# Editing a nanobody against a META domain protein

The surface this nanobody covers is a patch of short strand segments and surrounding loops on a META domain-containing protein from Rhodovastum atsumiense. Every structure and outcome below is predicted, and none rests on a binding measurement.

Target sequence: MGDKLSQDEFSLLRDGLENHRWLLVSYGGHPVLDGTRITAAFRDGRVSGTAGCNSYSASYERSARELDIGPAISTRIYCTGPEGVMTQERDYLGLLESAARYRVGGDRLTIADATGYSILEYRQSIDL

Starting nanobody: EVQLVESGGGLVQAGGSLRLSCVASGIGSSLLYAAWYRQPPGNERDWVATIERVSTNYADSVKGRFTVSRDNAKNTLYLQMNSLEPEDTATYYCWDMDNGIWGQGTLVTVSS

Co-folded model of the target and the binder:
């Protein structure tokens, strides 16, 4: 038997994930390249943002601790810099599609794969 | 929707200067996290500079010669380009990093 989220904890997780802009801090243990910015916003069943060079979106479904993200659709611009930006974009979107669980604590979002391994870490972006 | 319009490009001799502008319009456009890229003829887009809320980053090839800045009241991003060289010839694009929007570009030609 696993722990059940209380009504208040479930509300915090639901409110904490959606309707915020998340700024990627690491993907697969790699830091985000200087001069690039990767974002995710979850709203109305779609996750969307920028992946460094291109914009992307994908469907998502979630429950208390589970997150299922469909195939990403992205624009198809090729950028030659900053060095590694296209590899970072591909690796990010691949990890995002492998999402299985999530946790929001404070201003941090952590996404894990089906084995429980942490694959993406974000912080909440503060807009003006 | 957010739209970006670049301007200020033109023909300039080597050693000269130009200031490019990128005006953002539409709800949600703030250019707090924005970048300049350039695309030389027949090539891909090269990163030039990024501006964030309080910091800037530059490609090595333009450090010390180019300065990115922002005027929040005019919702405008600038690129001041000094000591221009023929290899700076390119179409310059503004990139809104939060909304994922590119401008149409403005052509800079640097002649020797």
């Amino acid at each position: 038997m696993g722990d059940k989220l209380s009504q208040d904890e479930f509300s915090l997780l639901r409110d904490g994930l959606e309707n915020h802009r998340w700024l990627l801090v690491s993907y697969g243990g790699h830091p985000v390249l200087d001069g690039t910015r990767i974002t995710a916003a979850f709203r109305d069943g779609r996750v969307s943002g920028t992946a460094g060079c291109n914009s992307y979106s994908a469907s998502y479904e979630r429950s208390a601790r589970e997150l299922d993200i469909g195939p990403a659709i992205s624009t198809r611009i090729y950028c030659t810099g900053p060095e590694g930006v296209m590899t970072q974009e591909r690796d990010y979107l691949g990890l995002l599609e492998s999402a299985a669980r999530y946790r929001v604590g404070g201003d941090r979002l952590t996404i894990a794969d089906a084995t429980g391994y942490s694959i993406l870490e974000y912080r909440q972006s503060i807009d003006l | 929707e957010v739209q970006l319009v670049e301007s200020g490009g033109g023909l300039v001799q080597a050693g000269g200067s130009l200031r490019l502008s990128c005006v953002a319009s539409g709800i949600g456009s703030s250019l707090l996290y924005a970048a300049w890229y350039r695309q030389p003829p027949g090539n891909e887009r090269d990163w030039v500079a990024t501006i964030e809320r309080v910091s800037t980053n530059y490609a090595d090839s333009v450090k010390g010669r180019f300065t990115v800045s922002r005027d929040n009241a005019k919702n405008t991003l600038y690129l001041q380009m000094n000591s221009l060289e023929p290899e700076d010839t390119a179409t310059y694009y503004c990139w809104d990093m939060d909304n994922g929007i590119w401008g149409q570009g403005t052509l800079v030609t640097v002649s020797s």

Residues are numbered sequentially along each chain, not by an antibody scheme. Each variant makes one edit to the working design, the best so far, and is compared with it. The starting nanobody cannot be placed on the target with confidence.

## Trp95→Gln

What happens when glutamine replaces the tryptophan at the base of the binder's CDR3 loop? The result is a large predicted gain. The nanobody now settles into a defined position, with Gln95 hydrogen bonding to the backbone of target Gly52. A slimmer polar side chain probably reaches this backbone where a bulky ring fits poorly. Gln95 enters the working design.

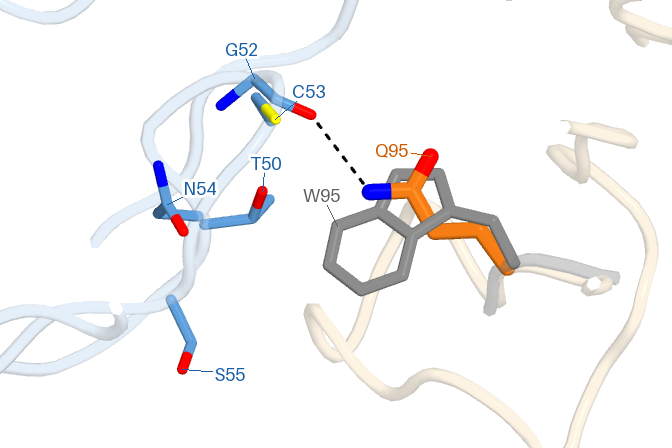
Trp95→Gln, with the old side chain in gray, the new one in orange, and target residues including Gly52 and Cys53 in blue. Only one of the repeated predictions is pictured each time, with dashes for its possible hydrogen bonds; the text counts only contacts that most of the models share.

## Tyr33→Trp

How does a larger ring fare at position 33 in CDR1? It is disfavored by the calculation. Tyr33 rests against target Arg37, as aromatic rings often do with arginine, and tryptophan does the same. That shared contact does not explain the loss, and Tyr33 stays.

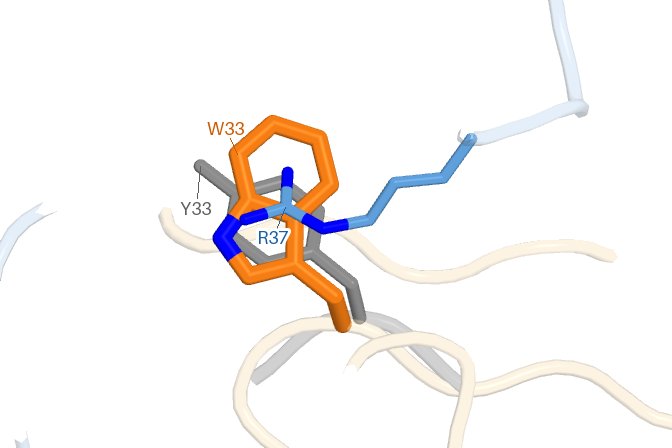
Tyr33→Trp beside target Arg37.

## Gln95→Tyr

Can tyrosine do the job of Gln95? Predicted affinity is lower. Tyrosine keeps the bond to target Gly52 and adds others to target Thr50 and the Cys53 backbone. Elsewhere, though, the binder's framework loses hydrogen bonds, from the Arg45 backbone to that of target Tyr78 and from Trp102 to the Cys53 backbone. The ring seems to win local contacts at the expense of the wider fit, so Gln95 remains.

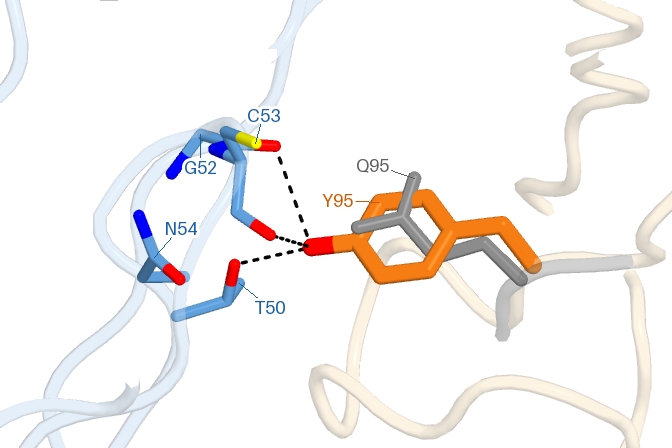
Gln95→Tyr near target Thr50, Gly52 and Cys53.

## Arg53→Phe

What if Arg53 in CDR2 becomes phenylalanine? The variant underperforms in silico and is dropped. Arginine forms a salt bridge with target Asp127, whereas phenylalanine finds no lasting partner. The backbone bond between binder Arg45 and target Tyr78 also disappears, so this variant alone cannot say which loss matters.

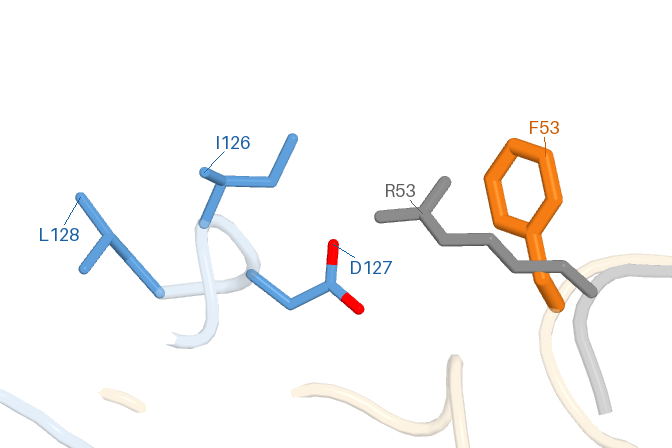
Arg53→Phe alongside target Ile126, Asp127 and Leu128.

## Asn99→Asp

Does a negative charge suit position 99 in CDR3? The modelled interaction gets stronger. Asparagine's hydrogen bond to target Arg21 becomes a salt bridge. Because the two side chains are nearly the same shape, charge pairing is the likely source of the gain. Asp99 is carried forward.

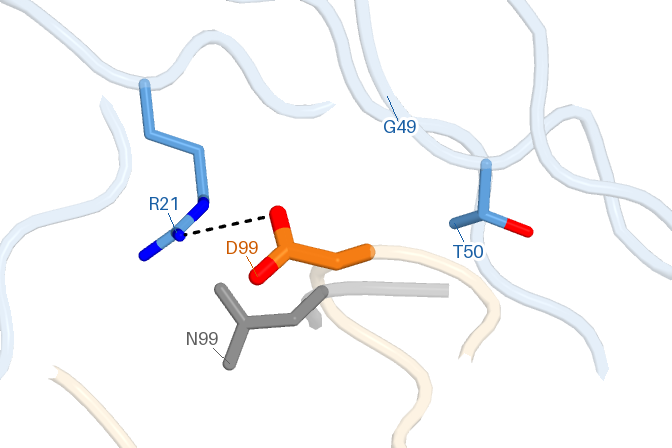
Asn99→Asp with target Arg21, Gly49 and Thr50.

## Gly100→Asp

What does another aspartate do next door in CDR3? It brings a large predicted loss. Gly100 only grazes target Thr50 and Ser55, both in strands, and with aspartate the nanobody has no reliable placement. There may be too little room for a side chain, or the loop may need a backbone shape that glycine adopts most easily. Gly100 is kept.

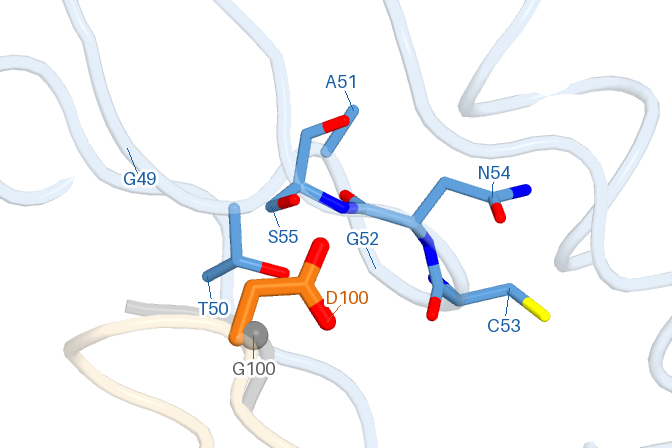
Gly100→Asp, laid onto the earlier design's pose, near target Thr50 and Ser55.

## Tyr33→Arg

How does arginine compare with the binder's Tyr33? Predicted affinity is lower, and the edit is set aside. Arg33 still lies against target Arg37 and forms a salt bridge with target Asp127, but it brings positive charge close to target Arg21 and Arg37. Binder Leu32 and Arg53 lose their hold on Asp127, and binder Tyr37 loses its hydrogen bond to the backbone of target Gly81. Repulsion and disturbed neighbors plausibly outweigh the new pairing.

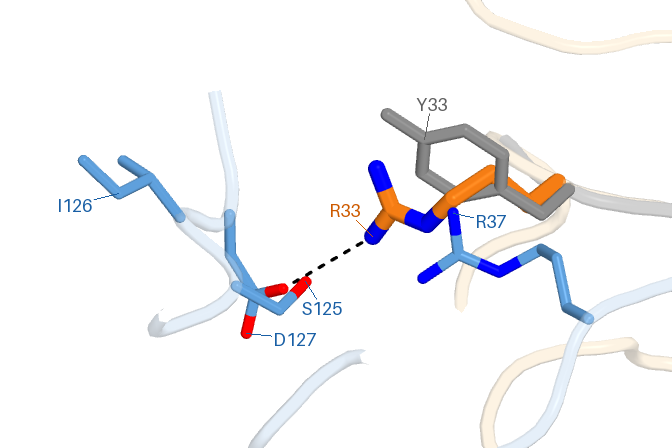
Tyr33→Arg with target Arg37 and Asp127.

## Gly100→Leu

Can an uncharged side chain replace the binder's Gly100? Leucine is strongly disfavored by the calculation. Glycine's light contact with target Thr50 and Ser55 again gives way to a complex that cannot be modelled with confidence. Charge alone is therefore unlikely to explain the aspartate result, and glycine stays.

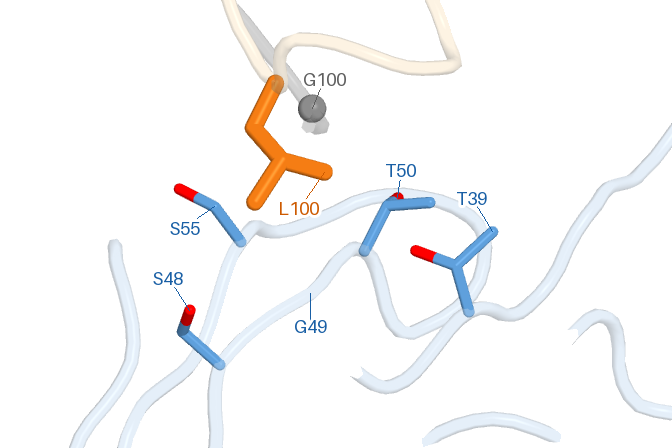
Gly100→Leu near target Thr39, Gly49, Thr50 and Ser55.

## Tyr33→Glu

What about a negative charge at binder position 33? The modelled interaction gets much weaker. Glutamate keeps the packing against target Arg37 and adds a salt bridge to it, but binder Leu32 parts from target Asp127. The backbone of target Gly81 also exchanges its bond with binder Tyr37 for one with Asp46. Complementary charge apparently cannot replace the fit of tyrosine, which is retained.

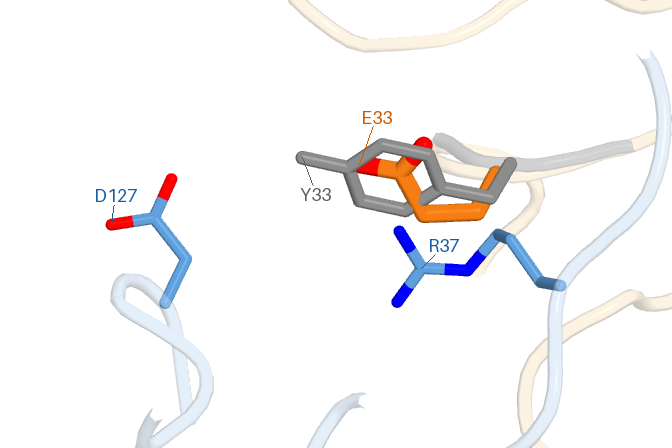
Tyr33→Glu beside target Arg37 and Asp127.

## Asp99→Gly

What follows from removing the side chain of binder Asp99? Predicted affinity is far lower. The salt bridge with target Arg21 is gone, leaving only faint contact with target Gly49, Thr50 and Ser55. This supports the value of pairing with Arg21, though a second consecutive glycine may also loosen the loop. The working design keeps Asp99.

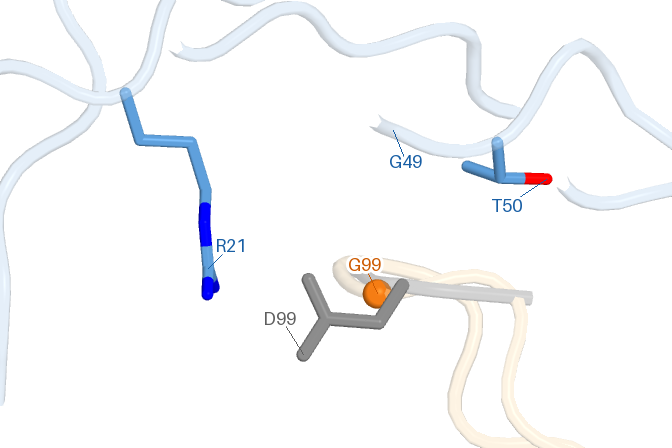
Asp99→Gly near target Arg21, Gly49 and Thr50.

## Arg53→Leu

How does leucine fare in place of the binder's Arg53? Predicted affinity is about the same, and the edit is not adopted. Like phenylalanine, leucine gives up the salt bridge to target Asp127 and makes no stable contact of its own. The bridge thus looks dispensable, and phenylalanine's cost may have come from disturbing the framework's bond to target Tyr78.

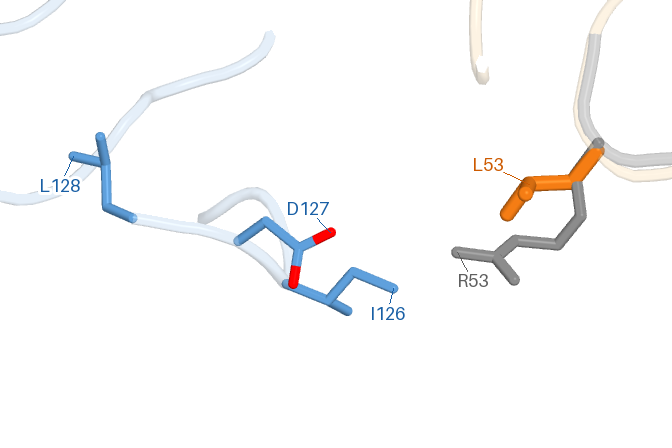
Arg53→Leu with target Ile126, Asp127 and Leu128.

## Asp98→His

What happens when histidine takes over from Asp98 in CDR3? The calculation has no clear preference, so Asp98 stays. Salt bridges to target Arg21 and Arg37 vanish, while packing against Arg21 and a hydrogen bond from the binder's backbone to target Thr39 survive. Binder Tyr33 gains packing and a hydrogen bond with target Asp127, and binder Asp46 replaces Tyr37 in bonding to target Gly81. Either the charge here matters little or these shifts compensate.

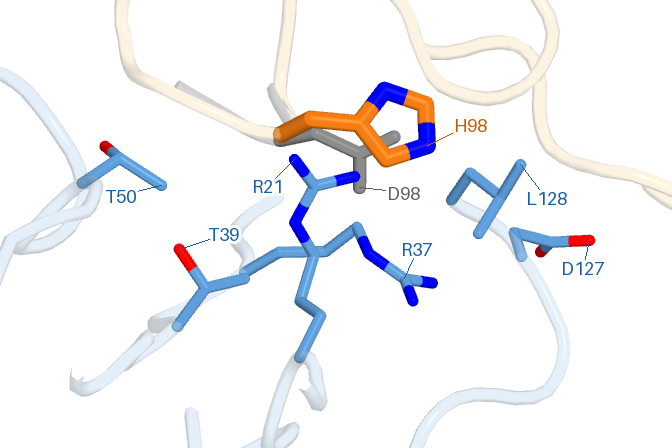
Asp98→His among target Arg21, Arg37, Thr39 and Asp127.

## Gly100→Val

Does the more compact valine suit binder position 100? It underperforms in silico by a wide margin and is discarded. Where glycine skims target Thr50 and Ser55, valine leaves the nanobody without a dependable binding position. Three different side chains now point to a need for glycine's small size or backbone freedom.

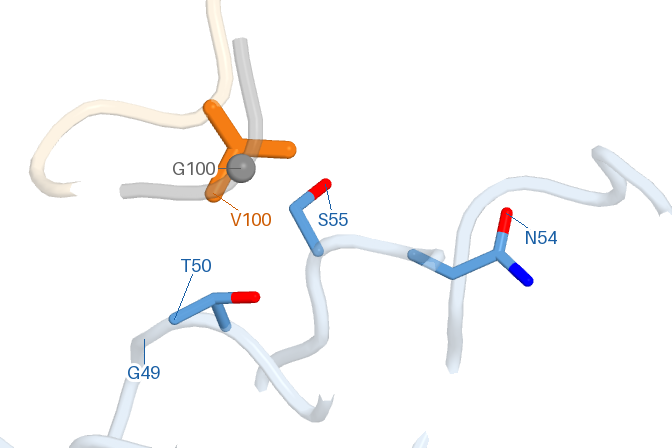
Gly100→Val beside target Gly49, Thr50, Asn54 and Ser55.

## Thr50→His

What does histidine do at the binder's own Thr50, in CDR2? The modelled interaction is essentially unchanged. Threonine's hydrogen bond to the backbone of target Gly35 is replaced by packing against that residue, and binder Tyr33 gains a hydrogen bond to target Asp127. The trade looks even, and threonine remains.

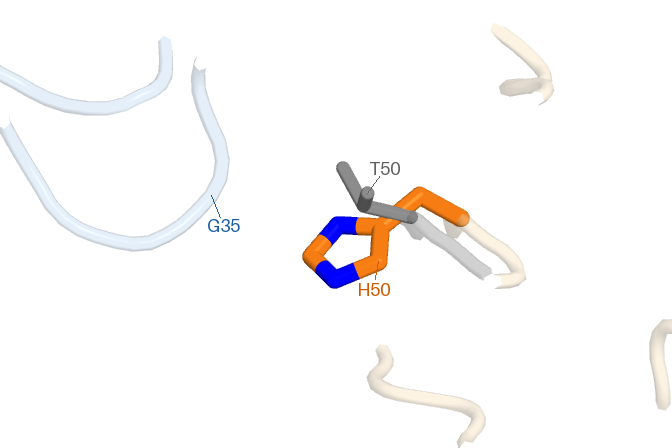
Thr50→His next to target Gly35.

## Tyr33→Thr

Can a small residue with a hydroxyl stand in for the binder's Tyr33? The edit gives a predicted loss and is not kept. Threonine still touches target Arg37, but binder Tyr37 no longer bonds to the backbone of target Gly81. Position 33 may influence how the rest of the nanobody sits.

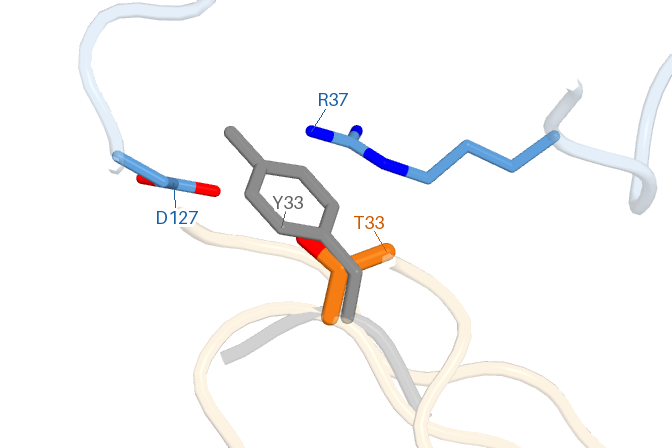
Tyr33→Thr near target Arg37 and Asp127.

## Leu32→Val

Does shortening Leu32 in CDR1 matter? The variant performs about equally in silico. Leucine leans on target Asp127 and valine makes no persistent contact, which suggests that this packing contributes little by itself. Leu32 is left in place.

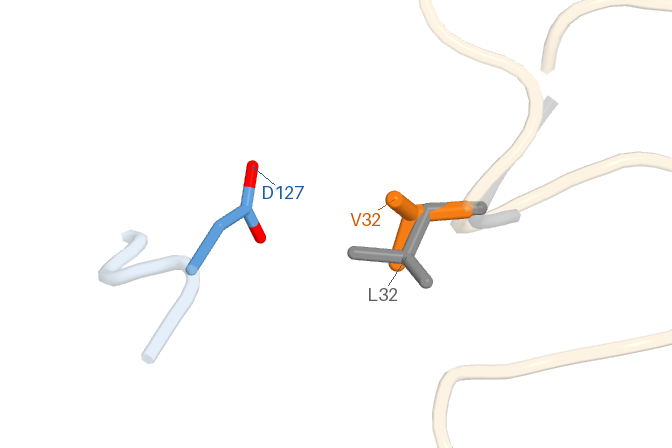
Leu32→Val beside target Asp127.

## Thr50→Ala

What if the binder's Thr50 is trimmed to alanine? The modelled interaction gets weaker, so threonine stays. Alanine loses the hydrogen bond to the backbone of target Gly35 and, unlike histidine, offers no packing in return. Some contact with this loop seems useful, whichever form it takes.

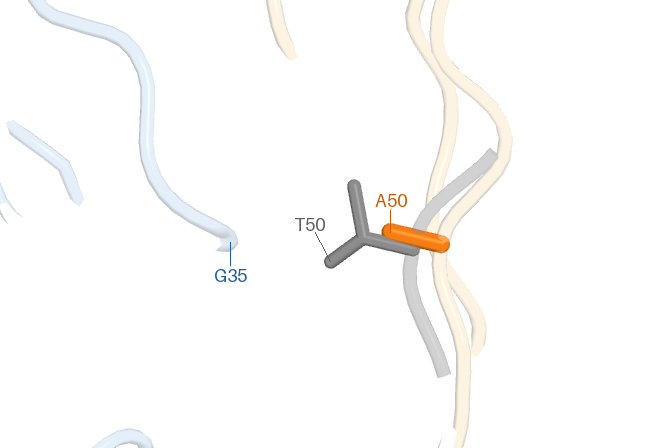
Thr50→Ala with target Gly35.

## Tyr33→Leu

How does a nonaromatic, hydrophobic residue do at binder position 33? Leucine causes a large predicted loss and is rejected. It lies against target Arg37 as tyrosine does, while binder Leu32 loses contact with target Asp127. Since Leu32→Val shed that contact without evident cost, the contacts do not account for so large a drop.

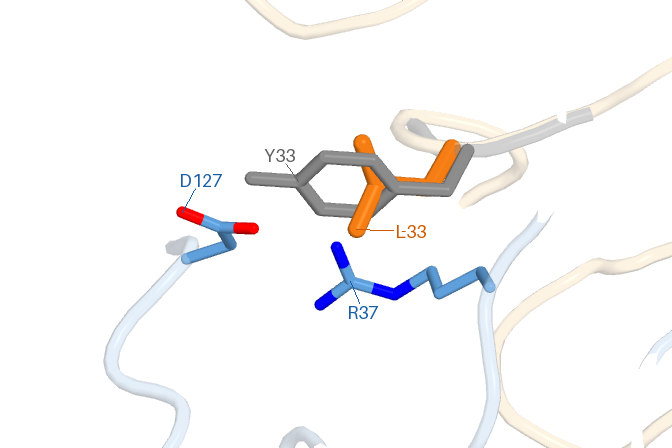
Tyr33→Leu alongside target Arg37 and Asp127.

## Asn57→Ile

What comes of putting isoleucine at Asn57 in CDR2? The edit is favored by the calculation and joins the working design. Asparagine has no consistent contact with the target, and isoleucine only brushes target Gly35. So slight a contact hardly explains the gain, although a branched hydrophobic side chain might help steady this part of the binder.

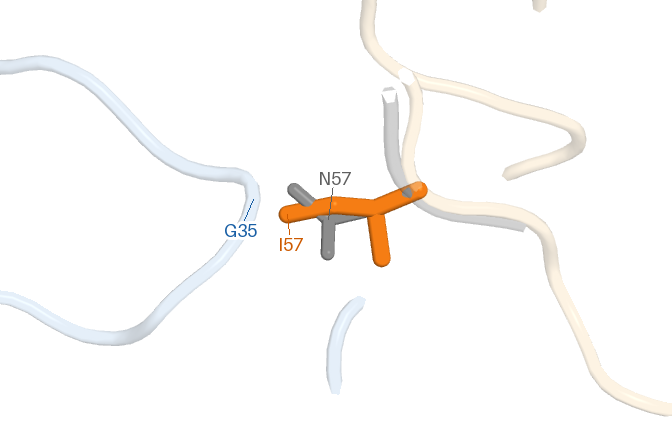
Asn57→Ile near target Gly35.

## The design with Asn57→Ile, Trp95→Gln and Asn99→Asp

The best design overall carries these three edits. It far outperforms the starting nanobody in silico, and its interface is predicted with confidence.

Final nanobody: EVQLVESGGGLVQAGGSLRLSCVASGIGSSLLYAAWYRQPPGNERDWVATIERVSTIYADSVKGRFTVSRDNAKNTLYLQMNSLEPEDTATYYCQDMDDGIWGQGTLVTVSS

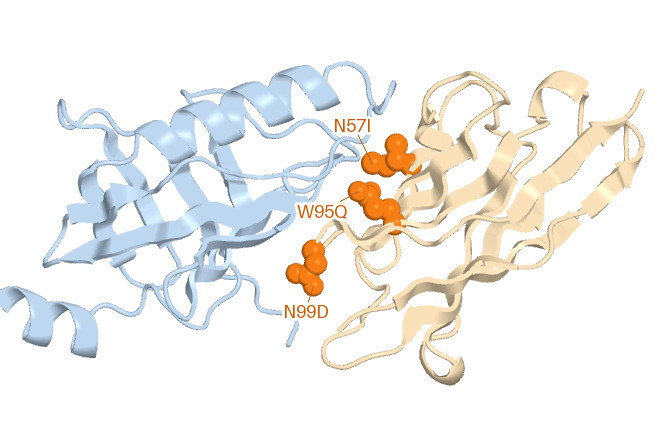
The whole final complex, with the target in pale blue, the binder in pale orange and the side chains that differ from the start as orange spheres.

## What this target wants from a binder

In CDR3, the predictions favor a slim polar residue at 95, where glutamine bonds to the backbone of target Gly52 and Cys53, a negative charge at 99 facing target Arg21, and glycine at 100. Binder Met97 rests on target Thr36 and Arg37, and position 98 accepts either aspartate or histidine.

In CDR1, tyrosine at 33 is preferred over every replacement tried. In the final model it packs against target Arg37 and hydrogen bonds to target Asp127. In CDR2, the calculation favors isoleucine over asparagine at 57, and a side chain at 50 that reaches target Gly35. Binder Leu32 and Arg53 can give up their Asp127 contacts, to valine and leucine respectively, with little predicted change.

The framework also carries much of the modelled interface. Binder Tyr37, Glu44 through Trp47, and Trp102 meet the target loop from Ile77 to Pro82. These positions were not edited, but several disfavored variants lose framework hydrogen bonds.

The predictions argue against bulky rings at 95, phenylalanine at 53, a side chain at 100, and stripping back 50 or 99. They also caution against judging an edit by a new salt bridge alone: one accompanies a predicted gain at 99, where the side chain keeps its shape, but none makes up for losing tyrosine at 33.